Design review of a minibinder against a DUF4097 domain-containing protein

The target was a DUF4097 domain-containing protein, possibly a single domain of it.

Target sequence: MQKFDTTAPILARLDIPAGRIQFIAADRADTTVEVRPASASSSRDVKAAEQITVAYDGDGVLRIEAAPAKNRILGNSGSVEVTVQLPAGSRVEAKAASAELRGVGRLGDVTYECAQGTVKLDETEGARLTLQAGDITVGRMGGPGELRTQKGDLRITEAVRGTVTLRTESGDISVGAARGVSASLDAGTSYGRIDNGLQNTEGAESPLTIRATTSHGDISARSV

Starting binder sequence: GRPRYPEVTVYNAKTGEYEEVPENEPVIITDADGAEYEVTVERIDDDDDDGIIRYRIRYRRIR

Here is the predicted structure of the unmutated complex.
Amino acid sequence: MQKFDTTAPILARLDIPAGRIQFIAADRADTTVEVRPASASSSRDVKAAEQITVAYDGDGVLRIEAAPAKNRILGNSGSVEVTVQLPAGSRVEAKAASAELRGVGRLGDVTYECAQGTVKLDETEGARLTLQAGDITVGRMGGPGELRTQKGDLRITEAVRGTVTLRTESGDISVGAARGVSASLDAGTSYGRIDNGLQNTEGAESPLTIRATTSHGDISARSV
Amino acid sequence: GRPRYPEVTVYNAKTGEYEEVPENEPVIITDADGAEYEVTVERIDDDDDDGIIRYRIRYRRIR
């Protein structure tokens, strides 16, 4: 476990081939990084974990990178677990070929690209989250963003303002407008239904625009 | 059969129920504060990009 002094929110950049990624945001003035093999009895996972580099140069950017894995396109990479505890409001830029992403607490802007994985974030400002397969759930999204997968469900429990765009090819989309927030909905599906339970209390102007598209699945929007 | 127009519903606080909104046929609903709205479903011209027809659900206050 490595520890760095961080008195303000940072940018965490992470690039690993496979495994699990957890960011734990809290009211703290330091950042810790723990890297473990996904299975301690797997020599492939142990080697993958040993090849993860962690660097913080004091300019507000934490870098967590794997060396290029042999045959990672073929899926022979080892899997690692990376846990980062960092100041609330820290931003995240992460990539993986196959990894779960968990965000606990309040993050800033989050970007994530992954081929296969599940994303669950408690709270972000904006977000740009792209999978090919897997579900994306954001508890509270305080700013604009985009959630995309090809195969899986997309959920924002509370969206607050700006334009939020959700797109899947096969799966359901569910968006809640935060309490007291008026929203508009642009929605499309080829095979499914669209349920609009938004409870707007004022006329035409809405601080939140929801754009939701699936090919096969249902779309639901509601006020929380 | 596959519907050419997805089933679109909107919540009506007066009835406590979701009500179907047919394409090109406005529906009157009441929000939680008692204001009345005309709800319409409008096709958005964007189907050439991915073959998915998109709809905008619009509210117009009438009382």

All structures and binding outcomes described here were computed, not measured.

Candidate 1 changed the starting binder with Y11S, R54W and R56H. Binder Tyr11 had made a backbone hydrogen bond with target Asn196, Arg54 a hydrogen bond to target Thr213, and Arg56 a salt bridge with target Asp186. Predicted binding was much weaker, and no reliable complex emerged. Losing the arginine contacts may have outweighed any relief of repulsion between Arg54 and target Arg167.

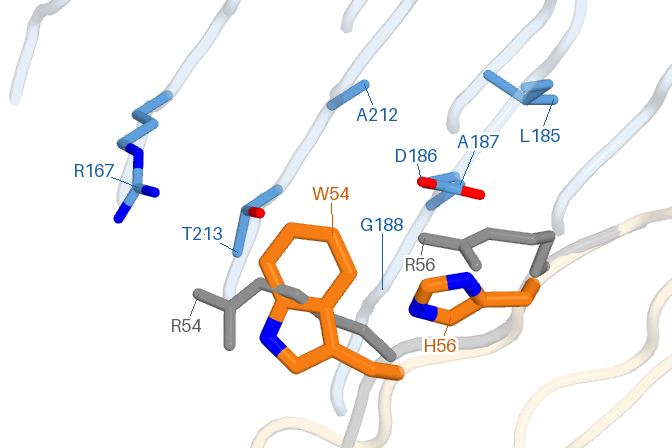
R54W and R56H near target Arg167, Asp186 and Thr213, with old side chains gray, new ones orange and target residues blue. In every panel, a dashed line is a polar contact in that particular model; only those that persist from model to model count as bonds in the text.

Candidate 2 combined two strand changes, Y18R and Y55E. Binder Tyr18 had rested against target Asp195 and Gly197, while Tyr55 paired its backbone with target Ala187. Computed binding went down, and the binder's placement was uncertain. Flexible, charged side chains may have supported these strands less well than aromatic rings.

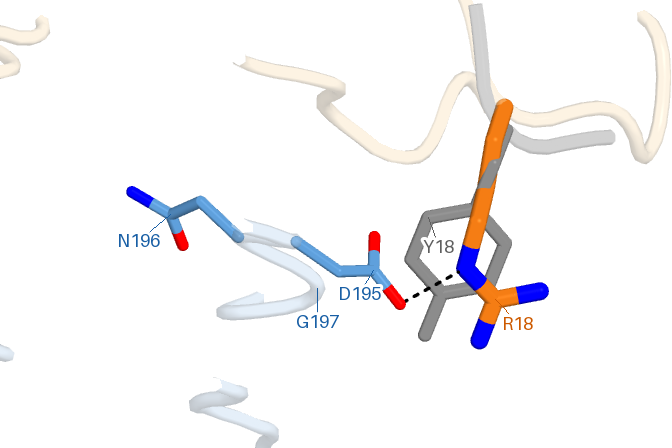
Y18R beside target Asp195, Asn196 and Gly197.

Candidate 3 carried V10Y and Y37N, also on strands. Binder Val10 had only grazed target Asn196, and Tyr37 the target loop from Asn200 to Glu202. It came out far behind in the prediction, without a dependable binding position. Such light contacts did not explain the drop; the binder's own fold may have suffered.

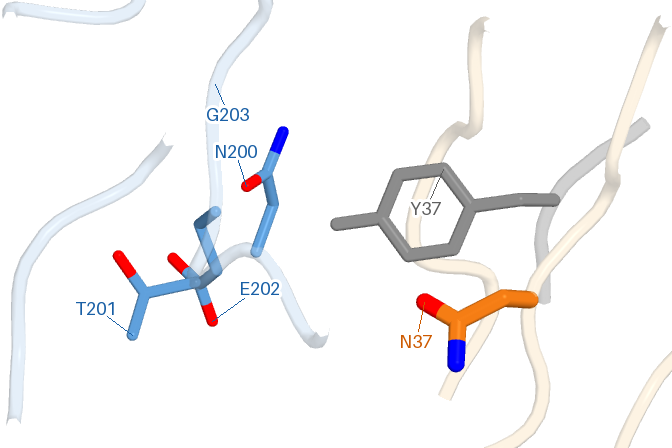
Y37N near target Asn200, Thr201 and Glu202.

Candidate 4 introduced R2P in a loop and N12D in the first strand, where neither original residue had a lasting target contact. The pair was predicted to be tolerated, with binding about unchanged, and was not kept. Neither new residue engaged the target, which probably explained the indifference.

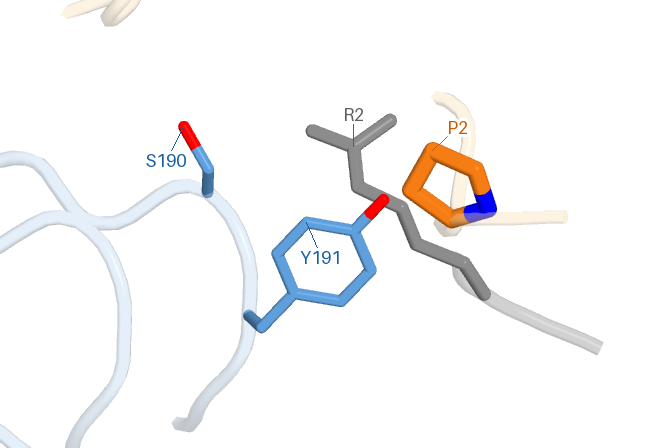
R2P with target Ser190 and Tyr191.

Candidate 5 made the loop changes I44N and I52A. Binder Ile44 had touched target Asp186, and Ile52 had lain across target Gly188, Thr189, Thr213 and Ser215. This was expected to be a weaker binder. It could not be placed reliably, plausibly because both changes removed nonpolar packing surface.

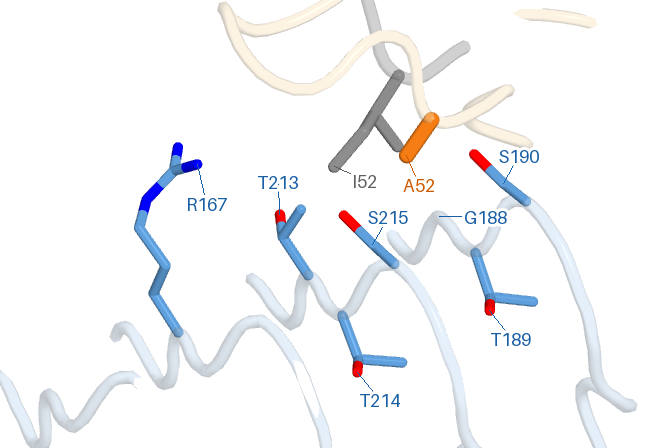
I52A against target Gly188, Thr189, Thr213 and Ser215.

Candidate 6 paired T9I with I52L. Binder Thr9 had hydrogen-bonded to target Asp195 and the backbones of Ile194 and Asn196, while Ile52 covered the patch around target Thr213. Computed binding fell sharply, leaving no trustworthy complex. Removing the threonine hydroxyl or moving the branch point at position 52 could have been responsible.

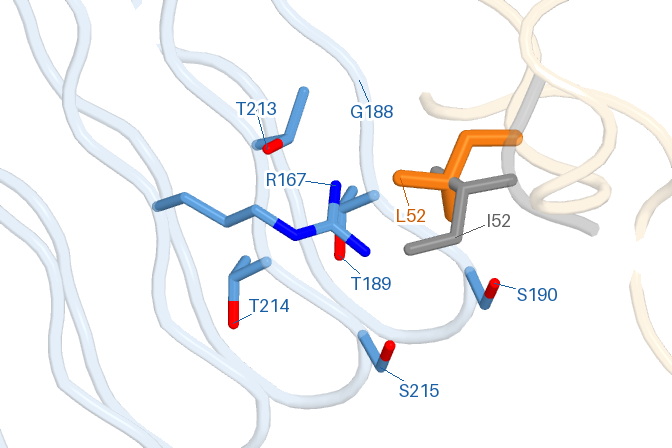
I52L near target Gly188, Thr189 and Thr213.

Candidate 7 trimmed two loop residues with E7A and R54A. Binder Glu7 had formed a salt bridge with target Arg193, and Arg54 had bonded to target Thr213. Predicted binding was weaker, and the arrangement unresolved. Alanine's inability to make either side-chain interaction was a likely cause.

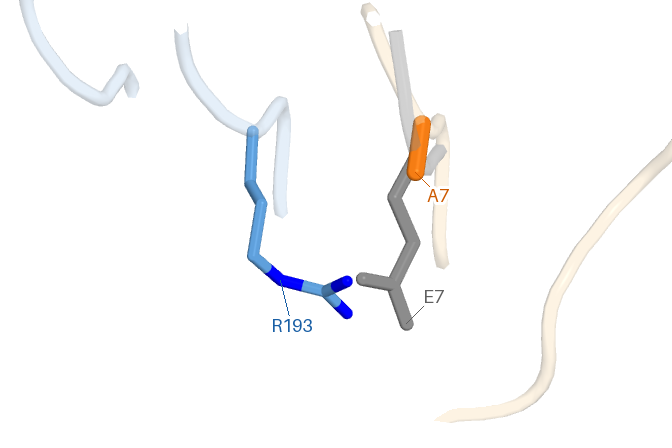
E7A opposite target Arg193.

Candidate 8 tried E7M and I52L, altering the binder's salt bridge to target Arg193 and its packing around target Thr213. The pair was predicted to be very damaging and gave no credible complex. Methionine lacked the charge to complement arginine, though the leucine may also have contributed.

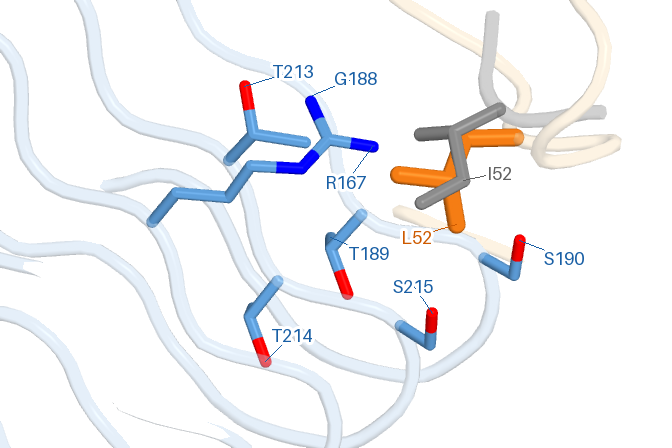
I52L beside target Thr189, Thr213 and Ser215.

Candidate 9 combined R2P with D31N. Binder Arg2 had no stable target contact, and Asp31, on the third strand, had brushed target Asn200 and Thr201. Predicted binding was much stronger, and this became the running best, with both changes carried forward. Asn31 settled against target Gln199 and hydrogen-bonded to the backbone of target Asn200. An amide, able to donate a hydrogen bond, may have suited this loop better than a carboxylate. Candidate 4 suggested that R2P mattered less, but D31N was never tested alone.

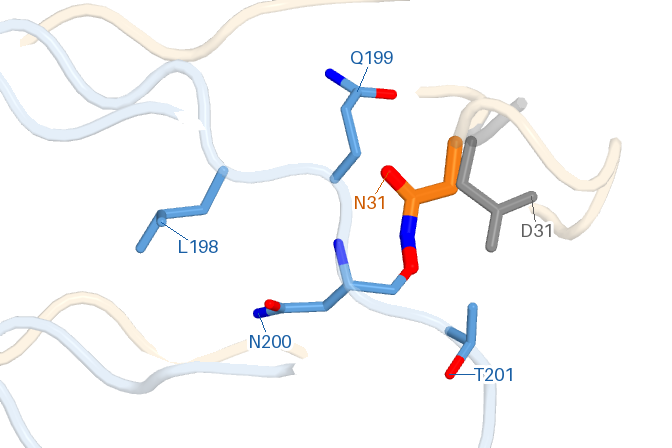
D31N beside target Gln199, Asn200 and Thr201.

Candidate 10 added the loop changes D33K and D48E to the new running best. There, binder Asp33 had skimmed target Thr201 and Glu202, and Asp48 had formed a salt bridge with target Arg167. Computed binding went down steeply. Glu48 kept the bridge, but binder Ile52 lost target Ser215 and Arg54 lost its hydrogen bond to target Thr213, suggesting a disturbed loop.

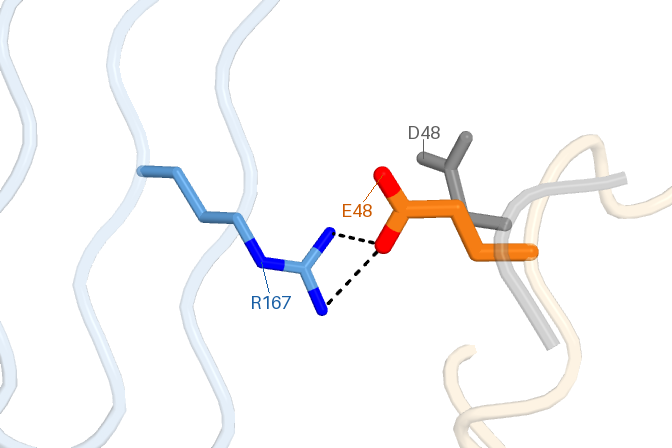
D48E opposite target Arg167.

Candidate 11 made I28V and D48E. Binder Ile28, on the third strand, had no regular target partner, whereas Asp48 paired with target Arg167. It came out behind the running best in the prediction. Neither new residue held a target contact, and binder Tyr37 lost its bond to the backbone of target Thr201. The longer acid may have been a less dependable partner for the arginine.

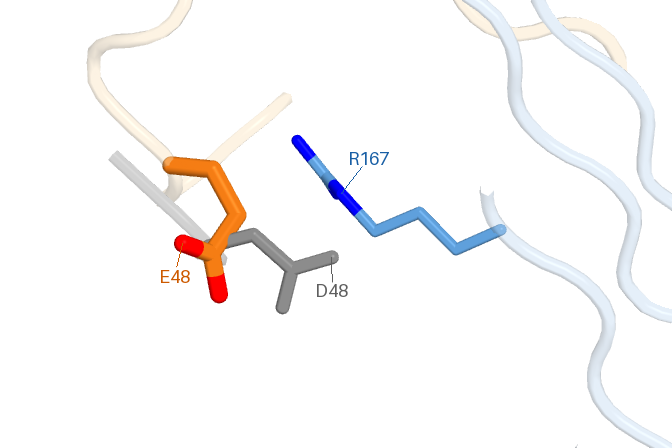
D48E with target Arg167.

Candidate 12 carried D33K and I53F. Both binder loop residues had made only glancing contacts, Asp33 with target Thr201 and Glu202, and Ile53 with target Ala187 through Thr189. This was expected to be a much weaker binder. Lys33 held no contact, while Phe53 and Gly51 gained backbone bonds to target Thr189 and Ser190, respectively. These apparently did not compensate for losing the same Ile52 and Arg54 contacts as in candidate 10.

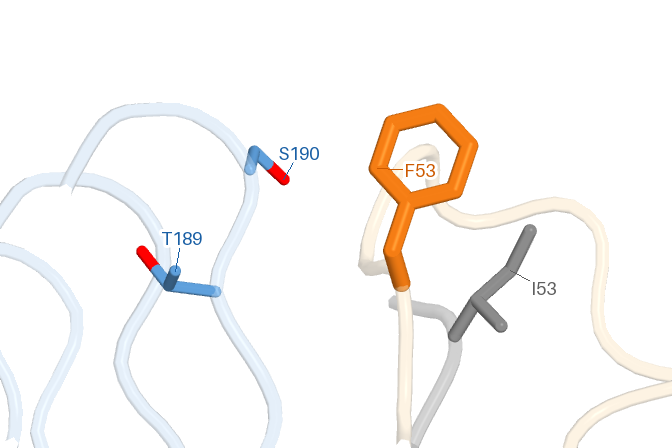
I53F near target Thr189 and Ser190.

Candidate 13 brought together D33K, A35K and V41I. Binder Asp33 had lightly met target Thr201 and Glu202; the other two, on the fourth strand, had no persistent contacts. Predicted binding was weaker. Lys35 only grazed target Glu202, and the binder lost Asn31's packing against target Gln199 and Tyr59's bond to target Asn196. The added positive charge seemed to find no firm partner.

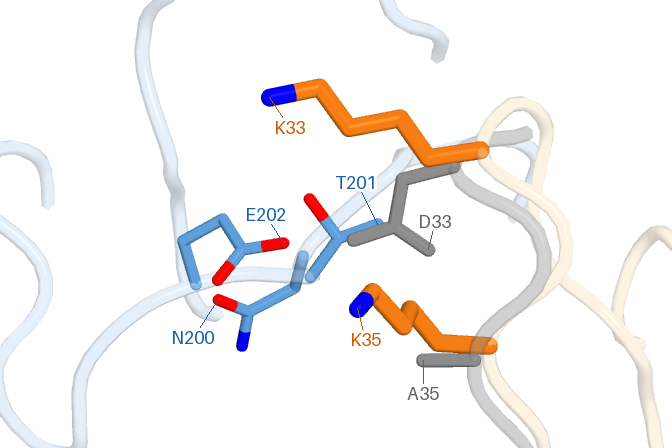
D33K and A35K near target Thr201 and Glu202.

Candidate 14 changed adjacent loop residues with A32D and D33K. Binder Ala32 had just reached target Gln199, and Asp33 target Thr201 and Glu202. The pair was predicted to be damaging. Asp32 gained packing and a backbone bond with target Gln199, but binder Asn31 lost its packing there and Lys33 held no contact, perhaps a poor exchange.

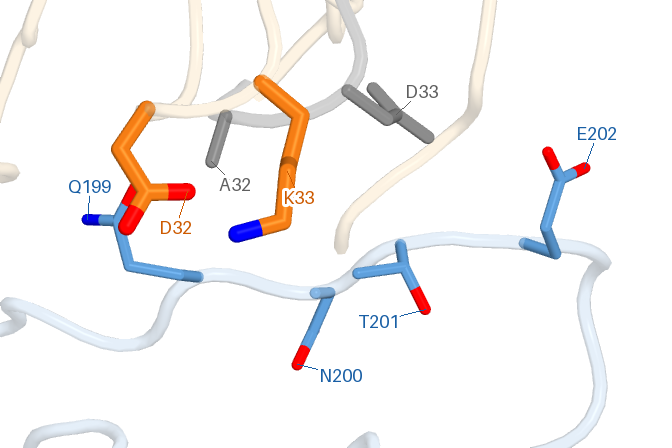
A32D and D33K along target Gln199 through Glu202.

Candidate 15 tested P6V and I52L, both in loops. Binder Pro6 had brushed target Thr189, Gly192 and Ile194, while Ile52 sat against target Gly188, Thr213 and Ser215. It finished far behind in the prediction. Both new residues leaned on target Thr189 and Ser190, and Leu52 kept only Thr213 of the old partners. Binder Arg54 and Tyr37 also lost hydrogen bonds, so the shifted packing probably cost more than new backbone bonds to target Gly192 returned.

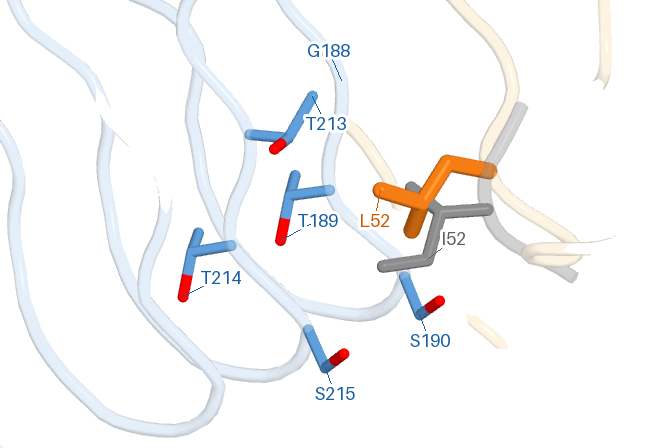
I52L among target Thr189, Ser190, Thr213 and Ser215.

Candidate 16 paired A35K with I53F. Binder Ala35 had no consistent target contact, and Ile53 had skimmed target Ala187 through Thr189. Computed binding went down. Lys35 found no partner, and the loop around Phe53 repeated the gains and losses of candidate 12, again suggesting that extra backbone bonds could not replace the Ile52 and Arg54 contacts.

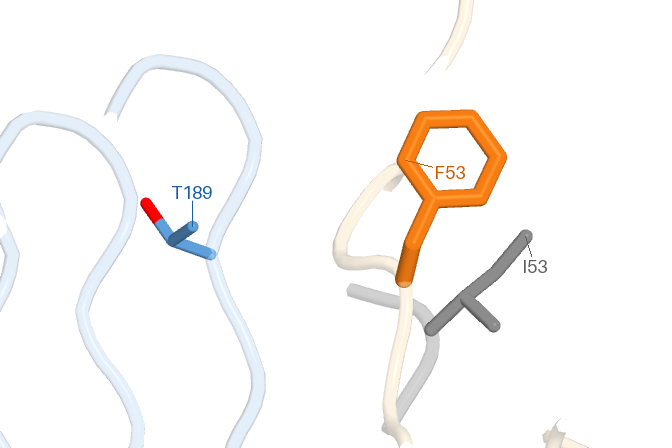
I53F beside target Thr189.

Candidate 17 introduced V8Y, I52T and I57N. Binder Val8 had rested on target Ile194 and Ile52 on the patch around target Thr213, while Ile57 had both packed and paired backbones with target Leu185. Predicted binding was far weaker. Tyr8, Thr52 and Asn57 hydrogen-bonded to target Asn196, Ser190 and Leu185, respectively, but packing against target Leu185, Thr213 and Ser215 was lost at those positions. Polar groups must shed water to bind, which may have made these bonds poor substitutes.

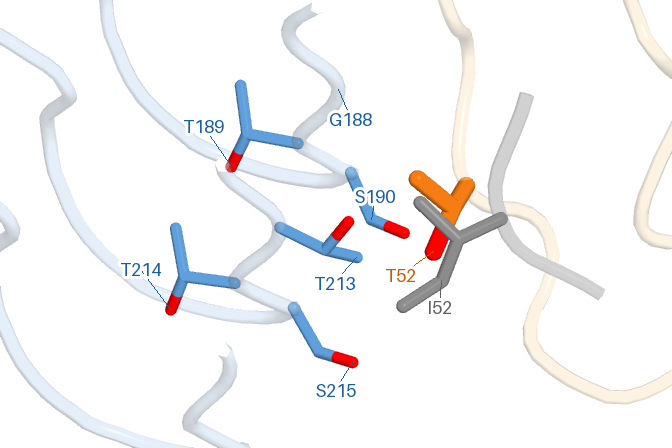
I52T near target Gly188, Thr189 and Ser190.

Candidate 18 combined V8I, I53F and Y59W. Binder Val8 had contacted target Ile194, Ile53 had grazed target Ala187 through Thr189, and Tyr59, on the fifth strand, had hydrogen-bonded to target Asn196. It came out ahead in the prediction and became the running best. Ile8 and Phe53 kept their predecessors' contacts, and Trp59 lightly met target Asn196, Leu198, Asn200 and Glu202. Binder Arg61 gained a backbone bond to target Glu202, although hydrogen bonds from binder positions 37, 57 and 59 disappeared. Larger nonpolar side chains may have fitted better, but the contacts did not clearly explain the gain or single out one change.

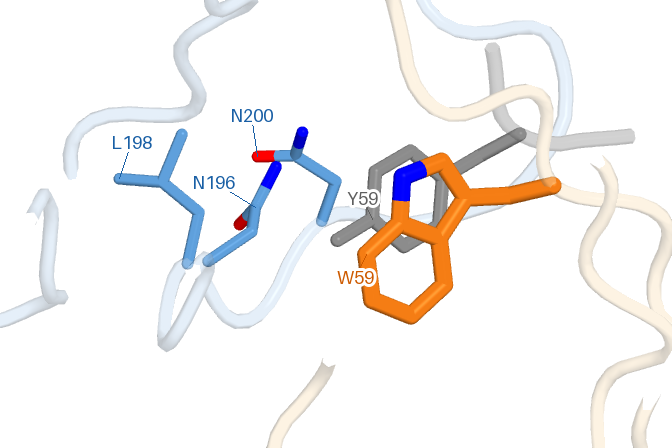
Y59W near target Asn196, Leu198 and Asn200.

Candidate 18 was the best overall. It carried R2P, V8I, D31N, I53F and Y59W, gave a confidently modelled interface, and was expected to be a much stronger binder than the start.

Final binder sequence: GPPRYPEITVYNAKTGEYEEVPENEPVIITNADGAEYEVTVERIDDDDDDGIFRYRIRWRRIR

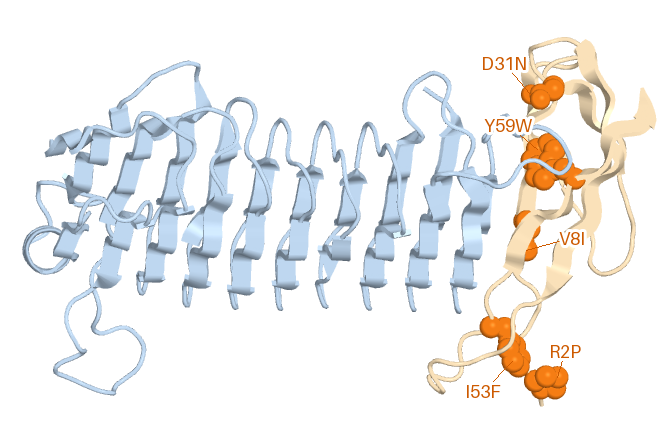
The final complex, with the target pale blue, the binder pale orange and side chains that differ from the start as orange spheres.

The predictions favored backbone pairing with two target strands: binder positions 7, 9 and 11 with target Ile194 and Asn196, and position 55 with target Ala187. Around these they favored complementary charges, with binder Glu7, Asp50 and Arg56 facing target Arg193, Arg167 and Asp186, respectively. They also favored a branched nonpolar residue at binder position 8 against target Ile194, a neutral amide at 31 beside target Gln199 and Asn200, and Ile52 and Arg54 together over target Thr213. Binder tyrosines at 18 and 37 supplied further packing.

Every candidate that replaced binder Ile52, even with leucine, or included D33K or D48E had weaker predicted binding, so these looked best avoided, although none was tested alone. I53F depended on its accompanying changes. Extra hydrogen bonds were not favored when they came at the expense of the packing around binder Ile52.